# Tuning a nanobody against a roadblock dynein light chain

The nanobody covers a surface of the Parabasalia roadblock dynein light chain where loops carrying aspartates lie beside hydrophobic strand residues and nearby helices. All structures and outcomes here come from computation, with nothing measured in the lab.

Target: MSEVDQTLKRIVGNKSVDGILVLDGKNKVTHAALKQFEQNKVAEKLSPLIEKARCMVRDLDPTNDLTFLRIRADNYEILVSPGDDYTLIVFQKVTPLEL

Starting nanobody: DVQLVESGGGLVQAGGSLRLSCAASGFTFGSSYMYWGRQAPGKGREWVSGIWPGDGSTAYASSVKGRFTISRDNAKNTLYLQMNNLKPEDTALYYCVKRSLIVNFELPGTIIIEYWGQGTQVTVSS

Structure prediction before any mutation:
């Protein structure tokens, strides 16, 4: 618990990280450091999407599991690490793709 | 500590049936993906059937589909495998497996860790 809190503080200290959200096994927010978006709304929108992605991976190959989901927009991305006890969600800055 | 104890194996004639049980402890039963694996003599481990947390969706290897049924009883913390119409090629050591998805706060992505029981022997004579 204390080690998790210290790790979260280090992640938030990274210059490229815009925010962090941790959900428990029932998709309730347990930790948040998120300024750009309202945390409950993010949890409400992301939780069903994450679950569908986990189901899709399992449907394609029942011996497999989703271990990482990346949603990349023009200037940010959302990094999701789904787990049994927690789901870690990180928002980070990205440089738009150039041709 | 995660503990998985299989039972119900034995010697059975081809065409017969067995029901395997796996008593589970040390974790929240029903919130984890669990599966049966098997290992025939001189061969590698083979995934046989899995059951997902939540809606209880199931999946089967093609070699056992229609003959084997996975189920669980969350009140008893027990995973089952009903094996019907057994064939000599089903002879194997059968394992109960729990899969854990652990968030790695230091590295991107989730780590998969699997816990295996000691197995129960199924021997199908022709």
């Amino acid at each position: 618990m204390s080690e998790v809190d210290q790790t979260l503080k280090r992640i938030v200290g990274n210059k490229s990280v815009d925010g962090i959200l941790v959900l428990d096994g029932k998709n309730k927010v347990t930790h948040a450091a998120l300024k750009q978006f309202e945390q409950n709304k993010v949890a409400e929108k992301l939780s069903p999407l994450i679950e569908k992605a986990r189901c899709m991976v399992r449907d394609l190959d029942p011996t497999n599991d989703l271990t990482f989901l990346r949603i990349r927009a023009d200037n940010y991305e959302i990094l999701v690490s789904p787990g049994d006890d927690y789901t870690l969600i990180v928002f980070q800055k990205v440089t738009p793709l150039e041709l | 500590d995660v503990q998985l104890v299989e039972s119900g194996g034995g010697l059975v004639q081809a065409g017969g049936s067995l029901r395997l049980s796996c008593a589970a402890s040390g974790f929240t039963f029903g919130s984890s993906y669990m599966y049966w694996g098997r290992q025939a003599p001189g061969k590698g481990r083979e995934w046989v059937s899995g059951i997902w947390p939540g809606d209880g969706s199931t999946a089967y290897a093609s070699s056992v589909k229609g003959r084997f049924t996975i189920s669980r009883d969350n009140a008893k913390n027990t995973l089952y495998l009903q094996m019907n119409n057994l064939k000599p090629e089903d002879t194997a050591l059968y394992y109960c497996v729990k899969r854990s998805l652990i968030v790695n706060f230091e590295l991107p992505g989730t780590i998969i860790i699997e816990y295996w029981g000691q197995g129960t022997q199924v021997t199908v004579s022709s």

Numbering is sequential along each chain, not an antibody scheme. Each step is compared with the parent, the best design so far, which is replaced only when predicted binding improves.

## Step 1: W52F/R99L

With W52F/R99L, computed binding drops sharply, and no reliable complex emerges. In the parent, CDR2's W52 rests against target R58 and P62, while CDR3's R99 forms a salt bridge with target D65 and hydrogen-bonds to the T63 backbone. Either the smaller ring or the lost charge could be responsible.

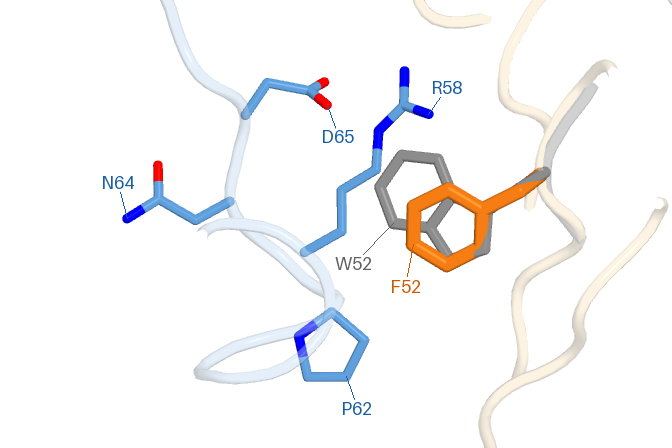
W52F overlaid on the parent's pose near target R58 and P62, with the old side chain gray, the new one orange and target residues blue. In every panel, a dashed line is a polar contact in that particular model; some don't hold up in repeat predictions, and the text doesn't count them.

## Step 2: F105L

F105L leaves predicted binding about the same. The CDR3 phenylalanine touches target V4, T7, L8 and L88, whereas leucine reaches only T7, suggesting that the ring's extra packing adds little.

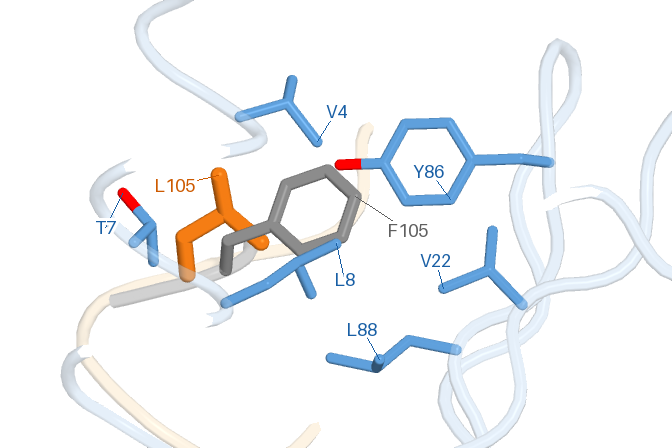
F105L beside target V4, T7, L8 and L88.

## Step 3: P108G

Computed binding holds steady with P108G. Proline in this CDR3 position lies against target F68; glycine merely grazes S81, and binder V103 loses contact with target Y86. Neither contact appears essential here.

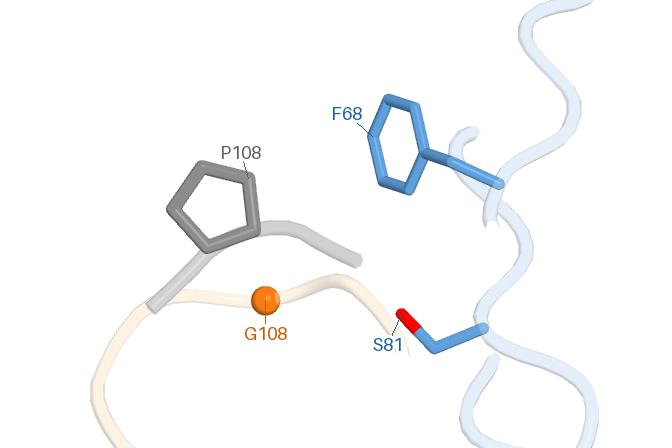
P108G with target F68 and S81.

## Step 4: T110P/I112Y

T110P/I112Y is predicted to bind far more weakly, with no dependable pose. Both original CDR3 residues touch target T67, and T110 pairs with it backbone to backbone, also hydrogen-bonding to the T67 and P82 main chain. Proline lacks both an amide hydrogen and a hydroxyl, a plausible cause, although the bulky tyrosine may contribute.

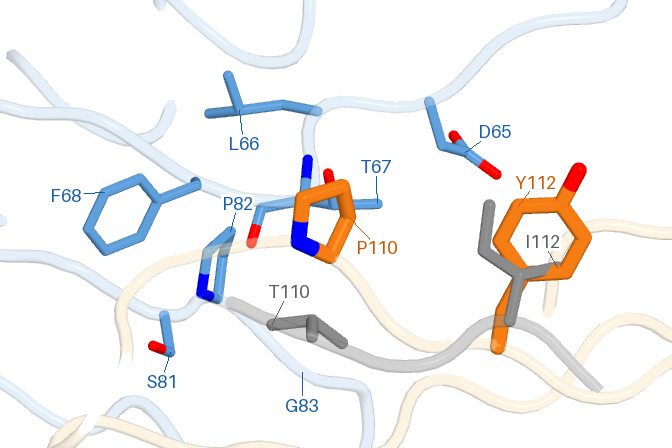
T110P/I112Y overlaid on the parent's pose near target T67 and P82.

## Step 5: R99A

R99A alone sends computed binding steeply down, leaving no convincing complex. Alanine cannot reproduce arginine's bonds to target D65 and the T63 backbone. The long, positive side chain probably anchors this target loop, and its loss could be enough to explain step 1.

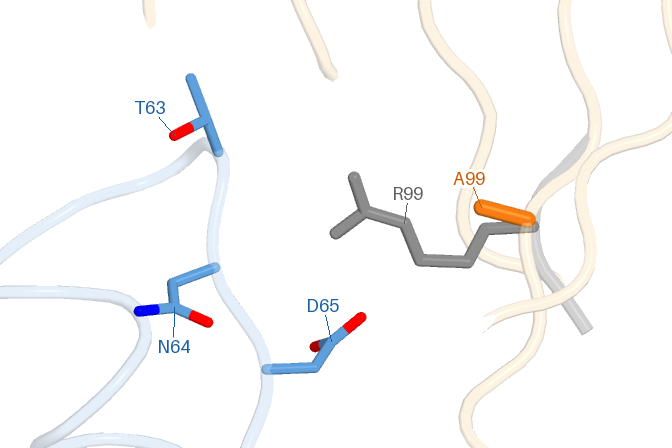
R99A overlaid on the parent's pose beside target T63, N64 and D65.

## Step 6: L101N

L101N makes little difference to predicted binding. This CDR3 position keeps its backbone bonds to target D84, while asparagine adds hydrogen bonds to D65 and the L66 and P82 backbone. Those gains may be offset as binder R99 loses its salt bridge and T110 its bond to target P82.

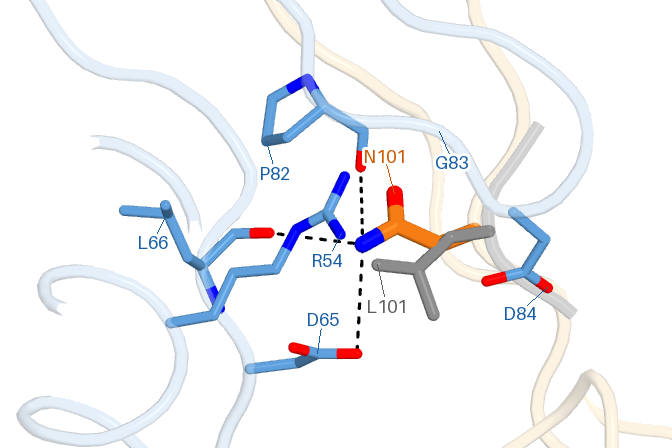
L101N among target D65, L66, P82 and D84.

## Step 7: V103F

Modelled affinity is essentially unchanged by V103F. The CDR3 valine sits against target S81, Y86 and L88, and phenylalanine also reaches E3 and G83. Binder F105 loses target L88, however, so the added bulk may simply redistribute packing.

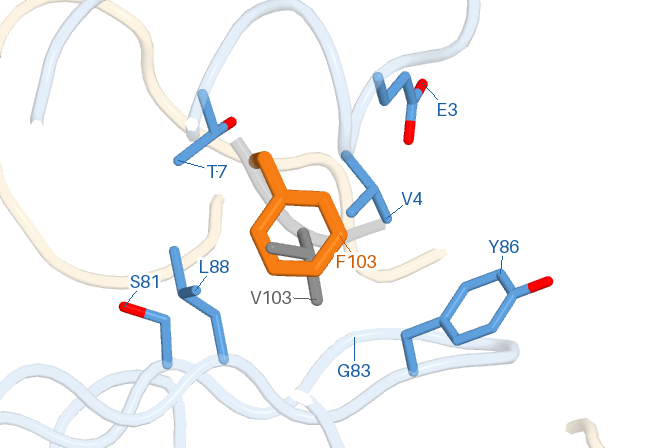
V103F near target E3, S81, Y86 and L88.

## Step 8: V103Y/F105V/E106S

V103Y/F105V/E106S is expected to bind about as well as the parent. Tyrosine extends to target E3 and V4, and valine exchanges the old ring's packing for a backbone bond to target R10. Serine gives up glutamate's links to target T7 and R10. Gains and losses may cancel.

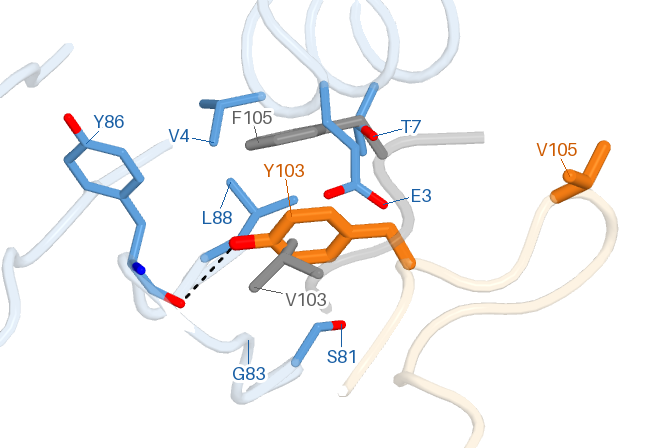
V103Y/F105V with target E3, V4, Y86 and L88.

## Step 9: V103P

V103P is predicted to bind more tightly and becomes the parent. Proline contacts target S81, G83 and Y86, where valine met S81, Y86 and L88, and binder F105 picks up target I11. Since the larger aromatics brought no gain, proline may help by restricting CDR3 to a suitable shape.

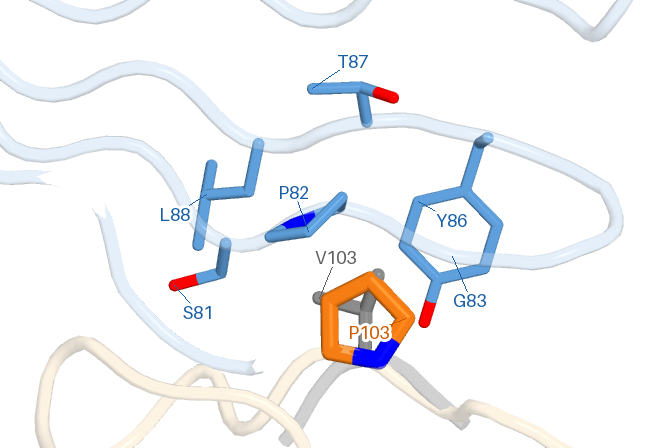
V103P beside target S81, G83 and Y86.

## Step 10: Y33K/S100H/L107G

Computed binding goes up with Y33K/S100H/L107G, and all three substitutions carry forward. In CDR1, lysine trades tyrosine's hydrogen bond to the target P62 backbone for a salt bridge with D65. In CDR3, H100 only brushes target D84 and D85, and position 107 has no lasting contact before or after. Binder F105 shifts from target T7 toward L79 and V90. Charge pairing and loop rearrangement are both plausible causes, but neither is isolated.

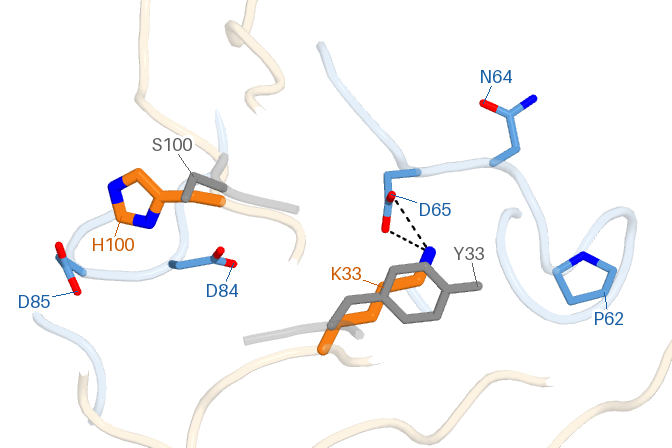
Y33K/S100H with target P62, D65, D84 and D85.

## Step 11: W52Y/D55Y/T110R

Predicted binding is much weaker for W52Y/D55Y/T110R, which cannot be placed reliably. The substitutions alter the ring lying on target R58 and P62, remove binder D55's salt bridge to R58, and put a long arginine where threonine bonds to target T67, S81 and P82. Any of these could hurt.

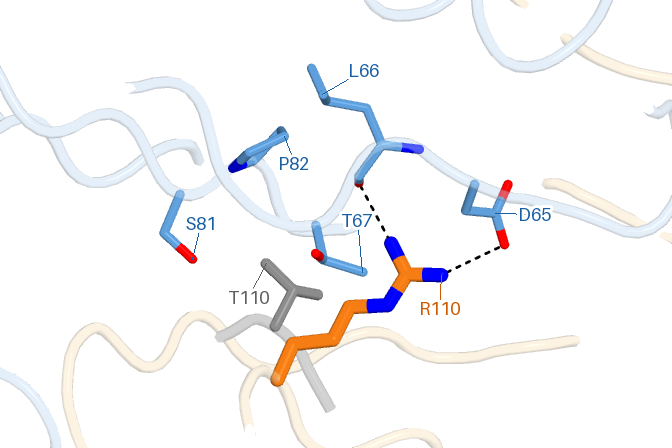
T110R near target T67, S81 and P82.

## Step 12: E106A

E106A has no appreciable effect on computed binding. Alanine loses the CDR3 salt bridge to target R10, perhaps cheaply because water competes well for such charges.

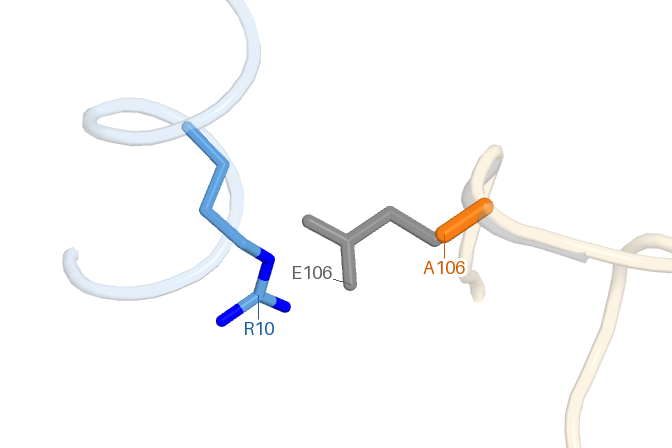
E106A and target R10.

## Step 13: I102T/F105P

I102T/F105P raises predicted affinity, giving a new parent. CDR3 position 102 stays in marginal contact with the target. Proline gives up phenylalanine's broad packing, including target I11, F68, L79 and V90, and makes a backbone hydrogen bond to R10. Binder P108, G109 and T110 gain contacts with target F68, S81 and P82, respectively, although R99 loses its bond to target T63. The loop may seat better overall, but neither substitution can be credited alone.

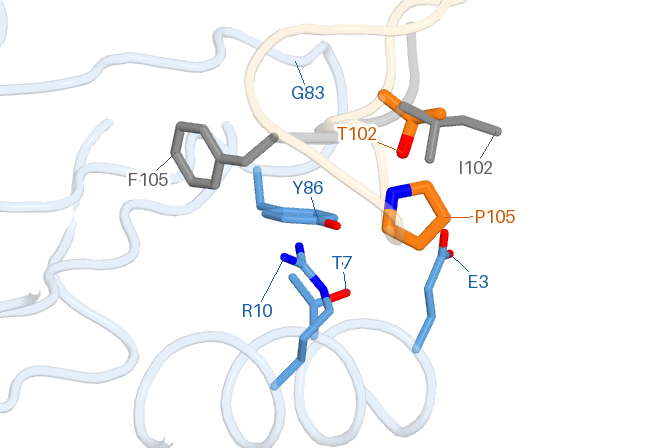
I102T/F105P near target E3, R10 and Y86, with the old binder overlaid on the new pose.

## Step 14: I112V

Predicted binding stays level with I112V. The shorter valine scarcely reaches target T67, so isoleucine's packing there seems a minor contribution.

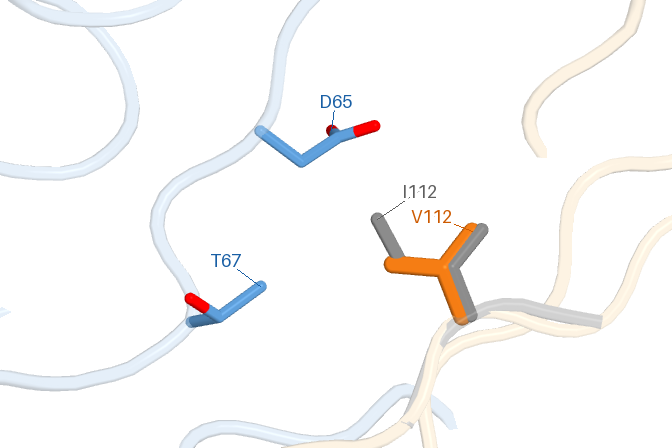
I112V beside target D65 and T67.

## Step 15: L101Y/E106W

L101Y/E106W is predicted to bind more weakly. Tyrosine keeps the backbone bonds to target D84 and adds a hydrogen bond to D65, while tryptophan, like the glutamate it replaces, only skims target R10. These contacts do not explain the decline.

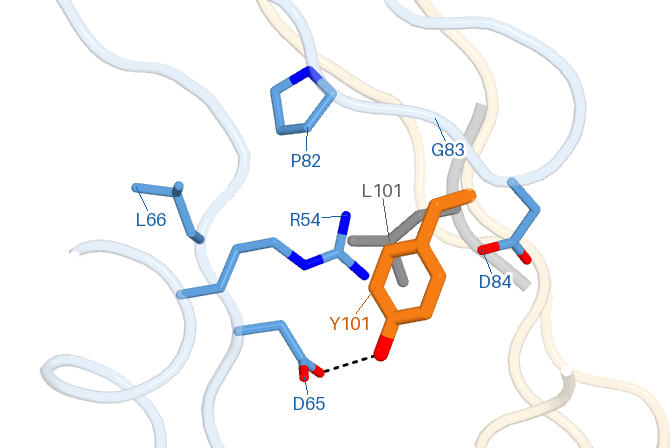
L101Y among target D65, G83 and D84.

## Step 16: K33Y/R99Y/P108I

Computed binding falls heavily with K33Y/R99Y/P108I, and no trustworthy pose remains. Both positive partners of target D65 disappear, along with the proline against F68. Losing R99 is a likely cause given step 5, though the other substitutions may add to it.

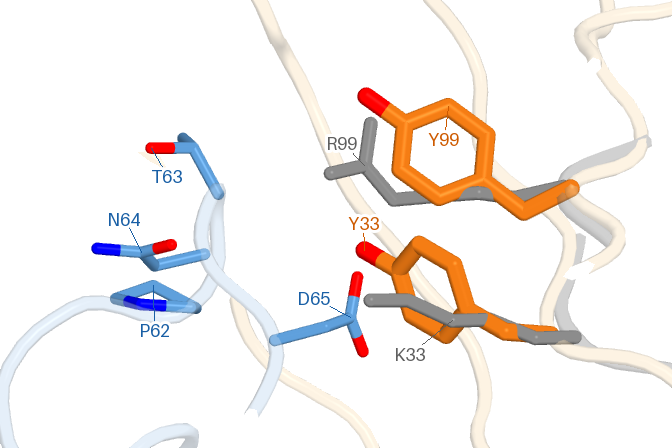
K33Y/R99Y overlaid on the parent's pose near target P62, T63 and D65.

## Step 17: S57D/E106D/P108L

S57D/E106D/P108L roughly matches the parent in predicted binding. In CDR2, D57 gains a salt bridge to target R58 but approaches the negative D59, which may cancel the benefit. Binder D106 remains peripheral, and L108 extends the packing from target F68 to I11, L79 and V90 without a net gain.

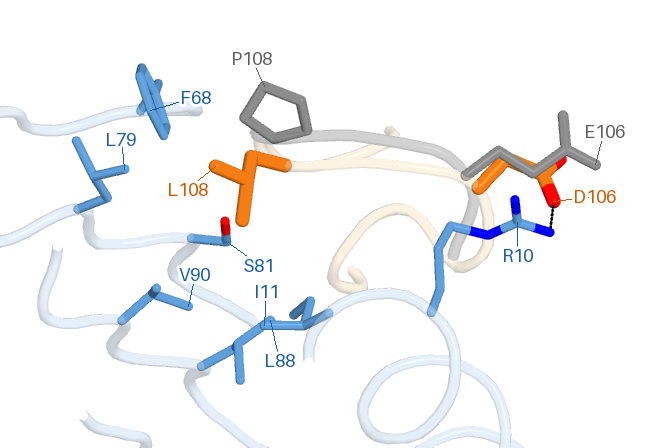
E106D/P108L with target R10, I11, F68, L79 and V90.

## Step 18: S57N

S57N is neutral for computed binding. Serine and asparagine both make only glancing contact with target R58, so there is probably little to gain or lose.

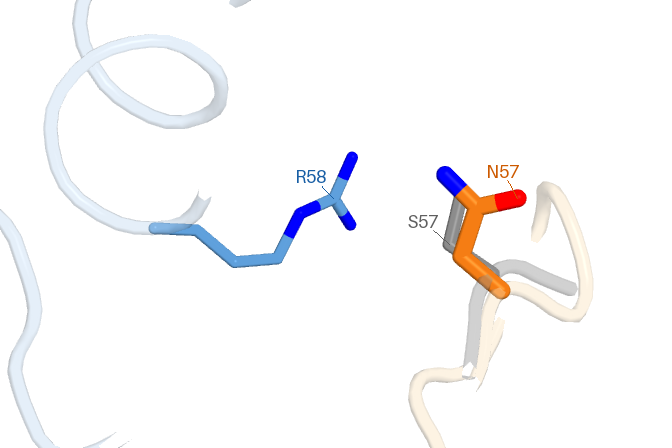
S57N beside target R58.

## What the predictions favor

The best design comes from step 13. It carries Y33K/S100H/I102T/V103P/F105P/L107G and is predicted to bind far more tightly than the starting nanobody.

Final nanobody: DVQLVESGGGLVQAGGSLRLSCAASGFTFGSSKMYWGRQAPGKGREWVSGIWPGDGSTAYASSVKGRFTISRDNAKNTLYLQMNNLKPEDTALYYCVKRHLTPNPEGPGTIIIEYWGQGTQVTVSS

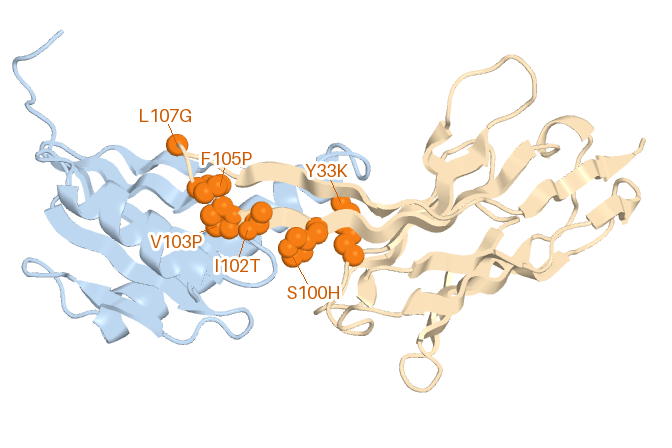
The final complex, with the target pale blue, the binder pale orange and the side chains that differ from the start as orange spheres.

The predictions favor positive side chains facing target D65, supplied by binder R99 and K33. They also favor a CDR3 that binds through its backbone, joining binder L101 to target D84, P105 to R10, G109 to S81 and T110 to T67. Proline suits position 103, the only substitution to help on its own. Position 101 accepts leucine or asparagine, and the small, hydrogen-bonding threonine looks worth keeping at 110. Binder W47, W52 and A59 provide nonpolar cover around target P62, although their individual contributions are untested.

The clearest thing to avoid is replacing R99, since every variant lacking it has far weaker computed binding. Proline or arginine at 110, replacements for W52, and paired aromatics at 101 and 106 also warrant caution, with evidence only from combinations. Extra hydrophobic contact at 103, 105 or 108 does not reliably improve predicted affinity, which suggests that this surface rewards a well-shaped loop more than bulky side chains.